# Side-chain edits in a minibinder against an abortive phage infection protein

The site on this abortive phage infection protein, from the Terrabacteria group, poses a problem of mixed chemistry. Its largely helical surface sets aliphatic and aromatic side chains among charged and polar ones, so a binder must cover the former without leaving the latter deprived of water or a partner.

Target sequence: MLEDEAYVLSQRCPKGVISHDDALYYYGLVDREPFVHCITIYSGYNPSALTNSGYKVYTVKKELLDLGKTTITNQFGHEIPMYDLERTICDLVRSGRNLEIQDFNMAIKTYLQRSDKDLNCLMVYAKAFRIEKIIRQYMEVLL

Starting binder, 71 residues: NIIDRMIERLQEYLMNLIQYDNEAEQEEDDEEEEHHHGLSARERRRLARALMRIISRELAILRRLRRILAQ

Modelled complex:
């Protein structure tokens, strides 16, 4: 009888992509389920209806909205548009303000220890977001 | 293992300094100077980079020691 609130959000906003805290939890980079569900939308849309409903809304320019977009099947069996693992790292680095510093550091460290990480893909995304320098700095410290 | 724990502590310090330096860089770019602990953003960046150099050197030494002891 648990409700699938991330799926409800994706249905309410079909042009958006479930992101940030939801994606971090899905990929096992953080331990806690998010209390507030996160979605990324095109910056030309008004986020007010979503923020007034208690969702955390991120905006990006049109060219970046679909970068790393995929579809996942969640624990309830629903298909949800969500960002892939490497885009989730870029989103974390760009907006990382909602995690305590210890959780932020652990998420990056956990990613770099994964056997399924794709560092070439990560750097392609990092270039698109102009965060190559800081991503390289984290890799130099943790690898 | 004590060397592994020392390495982890230095890595944590460096991660925090990288974030501190990045935050100060964004403040420089905003045309608004904010003093934090009595330092400008430019001064905070200079301090962060100096500390990163020192700690990175220490980390490199510990990594080399770990490799030698693993032989």
């Amino acid at each position: 009888m648990l409700e699938d609130e991330a799926y409800v959000l994706s249905q309410r906003c079909p042009k958006g992509v479930i992101s940030h805290d939801d994606a971090l939890y899905y990929y096992g980079l953080v331990d806690r389920e998010p209390f507030v569900h996160c979605i990324t939308i095109y910056s030309g849309y008004n986020p007010s209806a979503l923020t007034n409903s208690g969702y955390k809304v991120y905006t990006v320019k049109k060219e970046l909205l679909d970068l790393g977009k995929t579809t996942i099947t969640n624990q309830f069996g629903h298909e949800i548009p969500m960002y892939d693992l490497e885009r989730t790292i870029c989103d974390l680095v760009r907006s990382g303000r909602n995690l305590e510093i210890q959780d932020f550091n652990m998420a990056i460290k956990t990613y770099l220890q994964r056997s399924d990480k794709d560092l070439n893909c990560l750097m392609v995304y990092a270039k698109a977001f102009r965060i190559e320098k800081i991503i390289r700095q984290y890799m130099e410290v943790l690898l | 293992n004590i060397i592994d724990r020392m390495i982890e502590r230095l890595q944590e310090y460096l991660m925090n300094l990288i974030q501190y330096d990045n935050e100060a860089e964004q403040e420089e770019d905003d045309e608004e100077e904010e003093h934090h602990h009595g330092l400008s953003a430019r001064e905070r960046r200079r301090l962060a980079r100096a500390l990163m150099r020192i700690i990175s050197r220490e980390l490199a030494i510990l990594r080399r020691l770990r490799r030698i002891l693993a032989q």

All structures and binding outcomes here are predictions from modeled interfaces, not measurements. Each variant is compared with the working design, the best one so far, which is initially the starting binder.

## E12N

The predicted binding call for E12N is no change. On binder helix 1, both glutamate and the shorter, neutral asparagine only graze target N105, so there is little contact to lose. The edit is not kept.

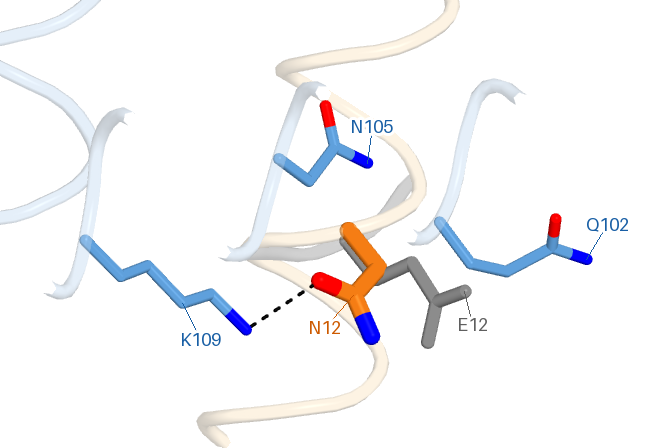
E12N near target Q102, N105 and K109, with the old side chain gray, the new one orange and target residues blue. Throughout, dashed lines are the polar contacts of just the one model drawn; the text follows the consensus of the predictions, so the two can differ.

## M15R

Variant M15R behaves in the model as a severely compromised binder and is dropped. The helix 1 methionine lies against target N105, I108, Y138, V141 and L142, whereas the arginine variant has no reliable placement. Burying a charge in this mostly nonpolar patch is probably too costly.

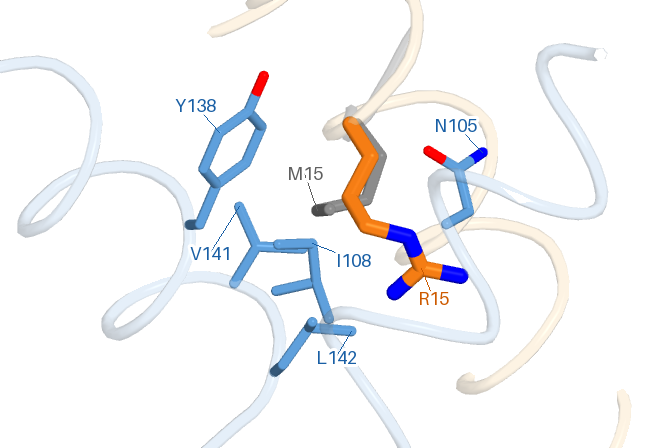
M15R laid onto the earlier design's pose, with target N105, I108, Y138, V141 and L142.

## M15Y

The sequence containing M15Y is predicted to bind far more loosely, so methionine stays. Again no dependable bound arrangement emerges. Tyrosine is uncharged, which suggests that the patch also excludes a bulky, rigid ring with a polar tip.

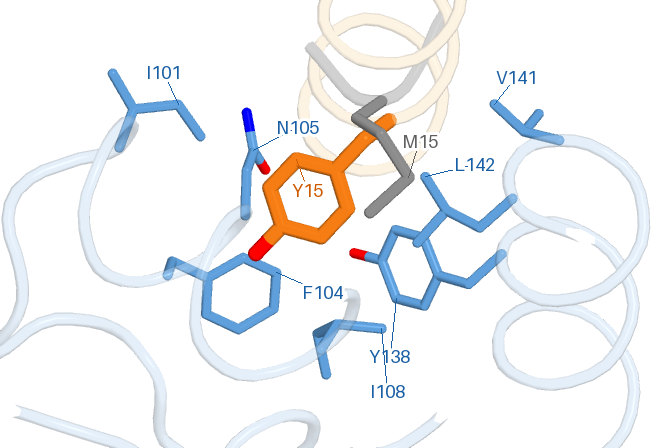
M15Y superimposed on the earlier design's pose, near target F104, N105, I108, Y138 and L142.

## Q19R

The computed call for Q19R is a large gain. Glutamine on helix 1 touches only target I101. Arginine keeps that contact, adds F104 and hydrogen-bonds to the backbone of target G96 and L99. Its length plausibly lets it cross the nonpolar side chains and present its guanidinium group to backbone carbonyls.

Elsewhere, binder E12 gains a hydrogen bond to target N105 and a salt bridge with K109, while binder M15 trades target V141 for K109. Q19R enters the working design.

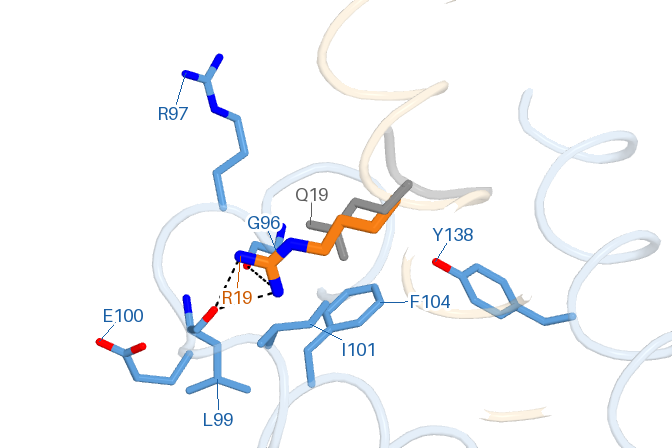
Q19R with target G96, L99, I101 and F104.

## L14P

Variant L14P is modeled as a much weaker binder and is discarded. Proline touches target V141 as leucine does, although binder R63 loses its hydrogen bonds to the backbone of target E140 and L143. The likelier cause is strain in helix 1, since proline lacks the amide hydrogen that helical bonding requires.

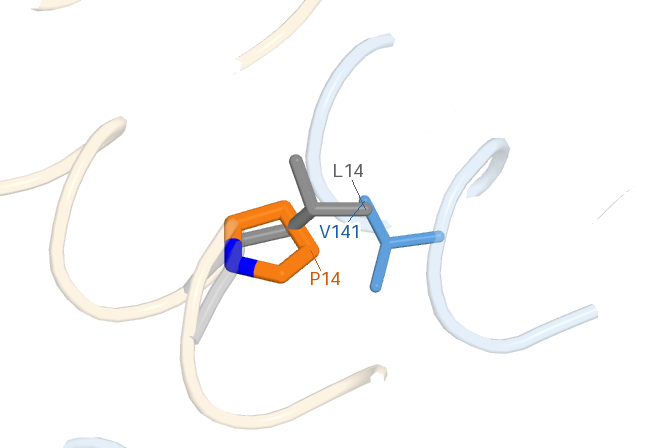
L14P beside target V141.

## M15L

The sequence containing M15L is expected to bind with about the same tightness. Leucine retains target N105, K109, Y138 and L142, and exchanges I108 for V141. A nonpolar side chain of moderate size apparently suffices, but the working design keeps methionine.

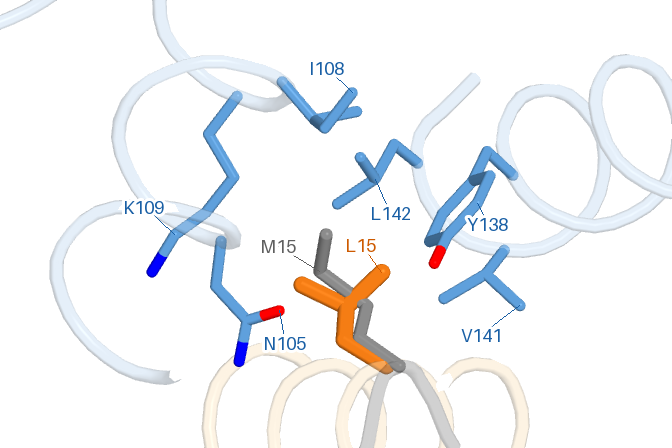
M15L among target N105, I108, K109, Y138, V141 and L142.

## E23F

For E23F, the predicted call is no change. The helix 1 glutamate rests against target R97, and phenylalanine extends this to G96 and F104. Binder N16 gains contact with target I101 and binder R19 bonds to the target R97 backbone, while binder Q11 loses target L142. The broader contact brings no net benefit, and the edit is left out.

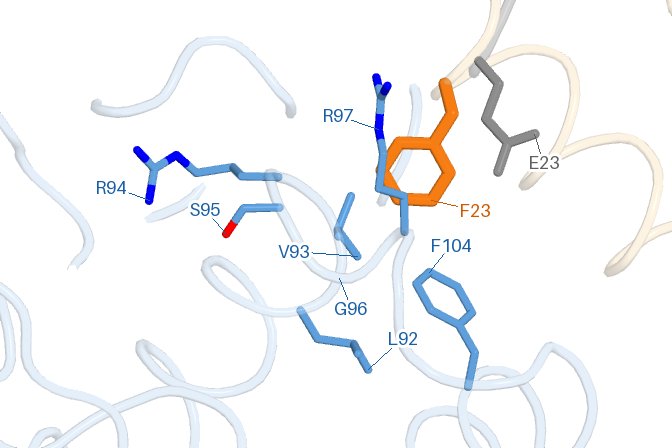
E23F near target G96, R97 and F104.

## N16T

Variant N16T is computed to be equivalent to the working design and is not adopted. Threonine preserves the hydrogen bond from helix 1 to target N105 and adds contact with I101. Either small polar residue seems adequate.

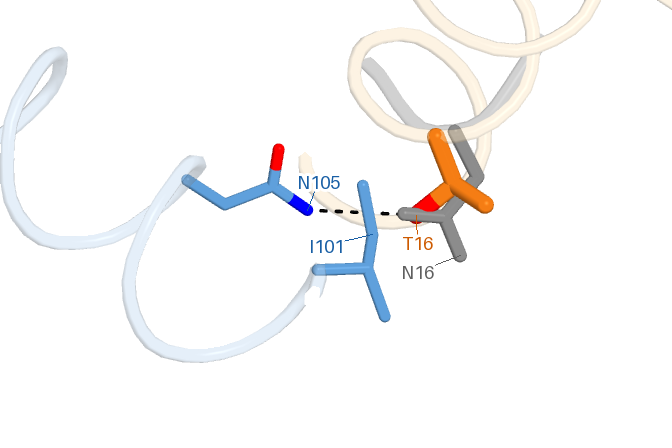
N16T with target I101 and N105.

## S40T

With S40T, predicted tightness is essentially unchanged. Neither residue at this binder loop position makes lasting contact with the target, so the added methyl group presumably has nothing to engage. Serine stays.

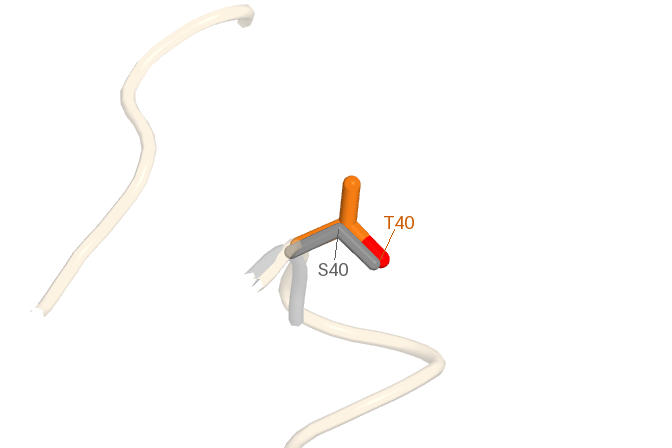
S40T, with no target residue close enough to draw.

## E27D

The modeled call for E27D is no change, and the edit is not retained. Glutamate on helix 1 has no stable partner, whereas aspartate forms a salt bridge with target R97, which also gains a hydrogen bond with the backbone of binder E23. The cost of removing water from the charges may offset their pairing.

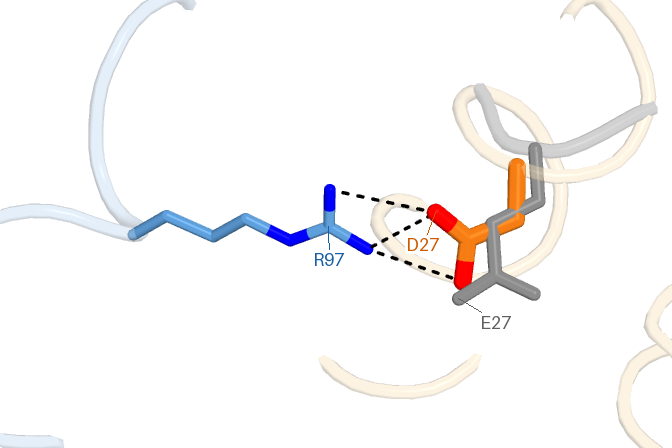
E27D beside target R97.

## M52I

Variant M52I is predicted to match the working design. On helix 2, both methionine and the branched isoleucine merely brush target Q137, probably too lightly for shape to matter. Methionine remains.

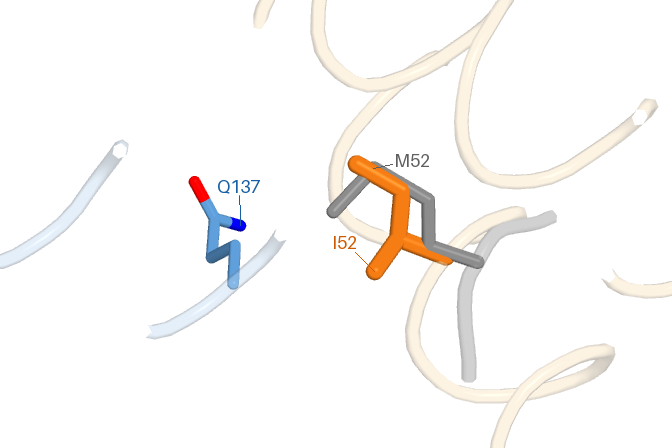
M52I near target Q137.

## L14M

The sequence containing L14M is computed to bind about as tightly and is not carried forward. Methionine suits a helix and maintains contact with target V141. Binder R63 loses the same two hydrogen bonds as in L14P, which supports attributing that variant's decline to proline itself.

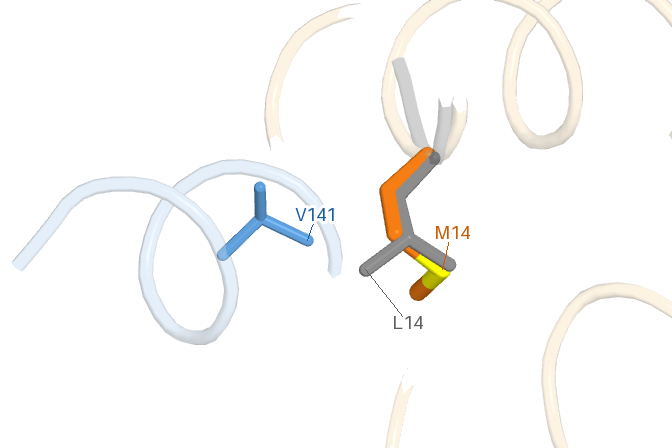
L14M beside target V141.

## L14I

The predicted call for L14I is no change. Isoleucine also meets target V141, while binder R63 loses its bond to the target L143 backbone. The position appears to accept several nonpolar shapes, and leucine stays.

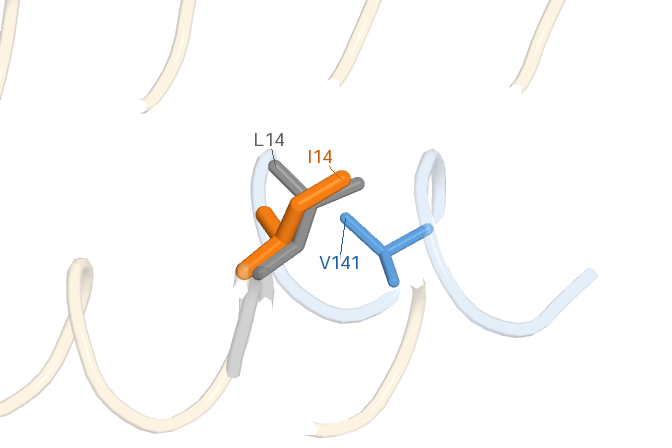
L14I beside target V141.

## E23L

Variant E23L behaves as an equivalent binder in the model and is set aside. Leucine lies against target R97 as glutamate does. Binder N16 gains target I101, and binder R63 loses its bond to target L143. Together with E23F, this suggests that the negative charge is dispensable.

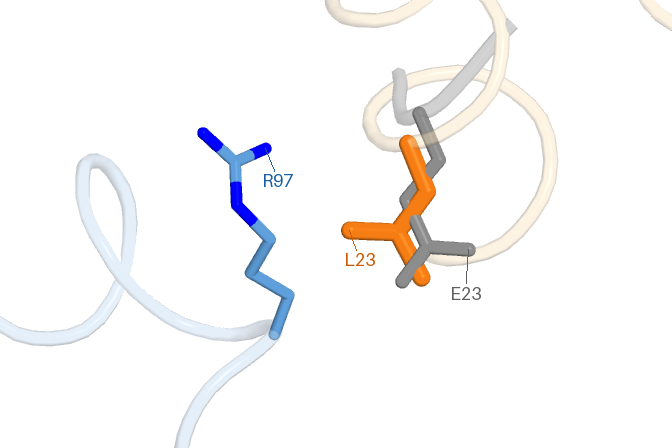
E23L with target R97.

## I18E

The sequence containing I18E is expected to bind far more loosely and is rejected. In the working design, this helix 1 isoleucine sits against target Q137 and Y138, but with glutamate the binder cannot be placed with confidence. The edit probably removes nonpolar packing and forces a charge against the aromatic ring.

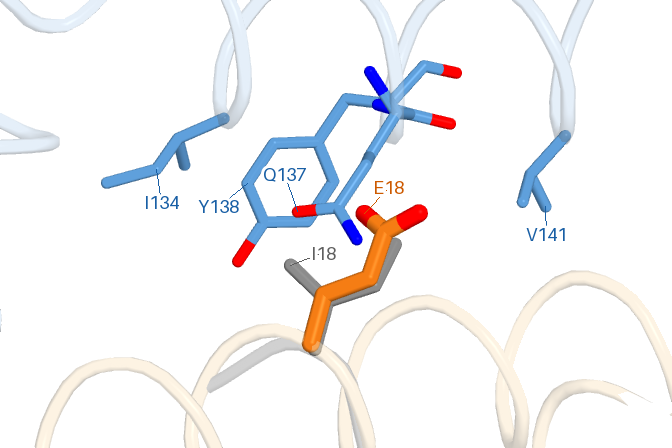
I18E laid onto the earlier design's pose, with target I134, Q137, Y138 and V141.

## Y13R

The computed call for Y13R is no change. Although on helix 1, neither tyrosine nor arginine engages the target persistently, which may explain why a new charge is tolerated. Tyrosine is retained.

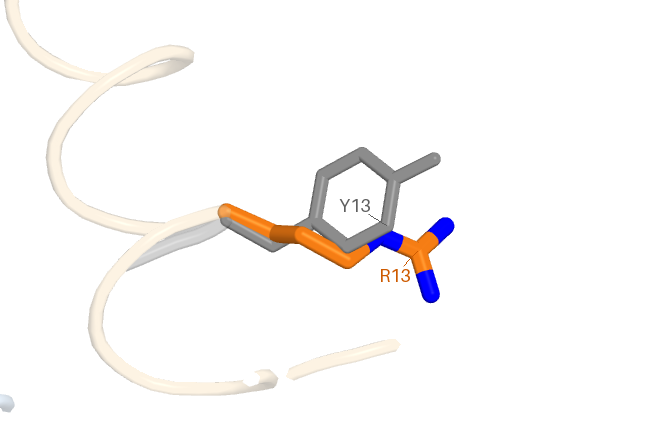
Y13R, with no target residue near enough to show.

## N22F

Variant N22F is predicted to be an improved binder and becomes the working design. Both helix 1 residues contact target I134, and binder R63 loses its bond to the target L143 backbone. No new partner explains the gain, but a phenyl ring plausibly covers isoleucine better than a polar amide does.

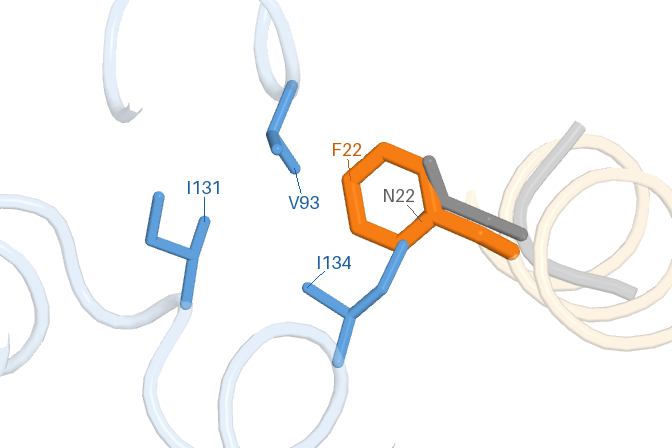
N22F with target V93, I131 and I134.

## Q19R/N22F

The best design overall carries Q19R/N22F. It is predicted to bind far better than the starting binder, and its interface is modeled with confidence.

Final sequence: NIIDRMIERLQEYLMNLIRYDFEAEQEEDDEEEEHHHGLSARERRRLARALMRIISRELAILRRLRRILAQ

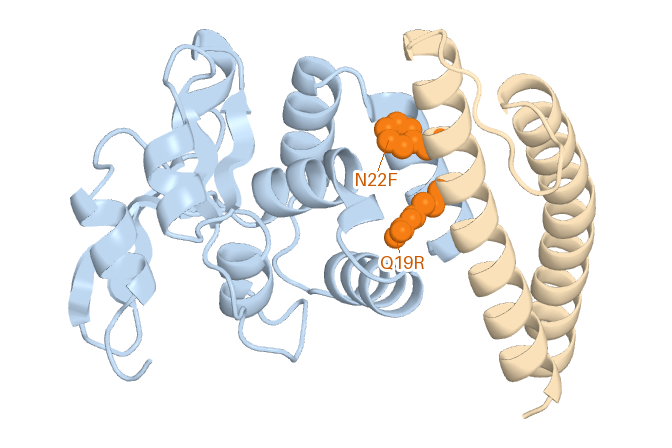
The final complex, with the target pale blue, the binder pale orange and the Q19R/N22F side chains as orange spheres.

The predictions favor an interface carried by binder helix 1, with a nonpolar center. Position 15 suits methionine or leucine against target Y138 and L142, and position 18 suits isoleucine against target I134, Q137 and Y138. Position 14 accepts leucine, methionine or isoleucine beside target V141. The predicted gains come from arginine at 19, which reaches the backbone of target G96 and L99, and phenylalanine at 22, which covers target I134.

Polar contacts border this center: binder E12 and N16 bond to target N105, and binder Q11 and R63 to the target V141 backbone. Extra contacts from binder positions 23 and 27 bring no predicted advantage. The changes to avoid, according to the predictions, are a buried charge at binder position 15 or 18, a bulky tyrosine at 15, and a proline at 14.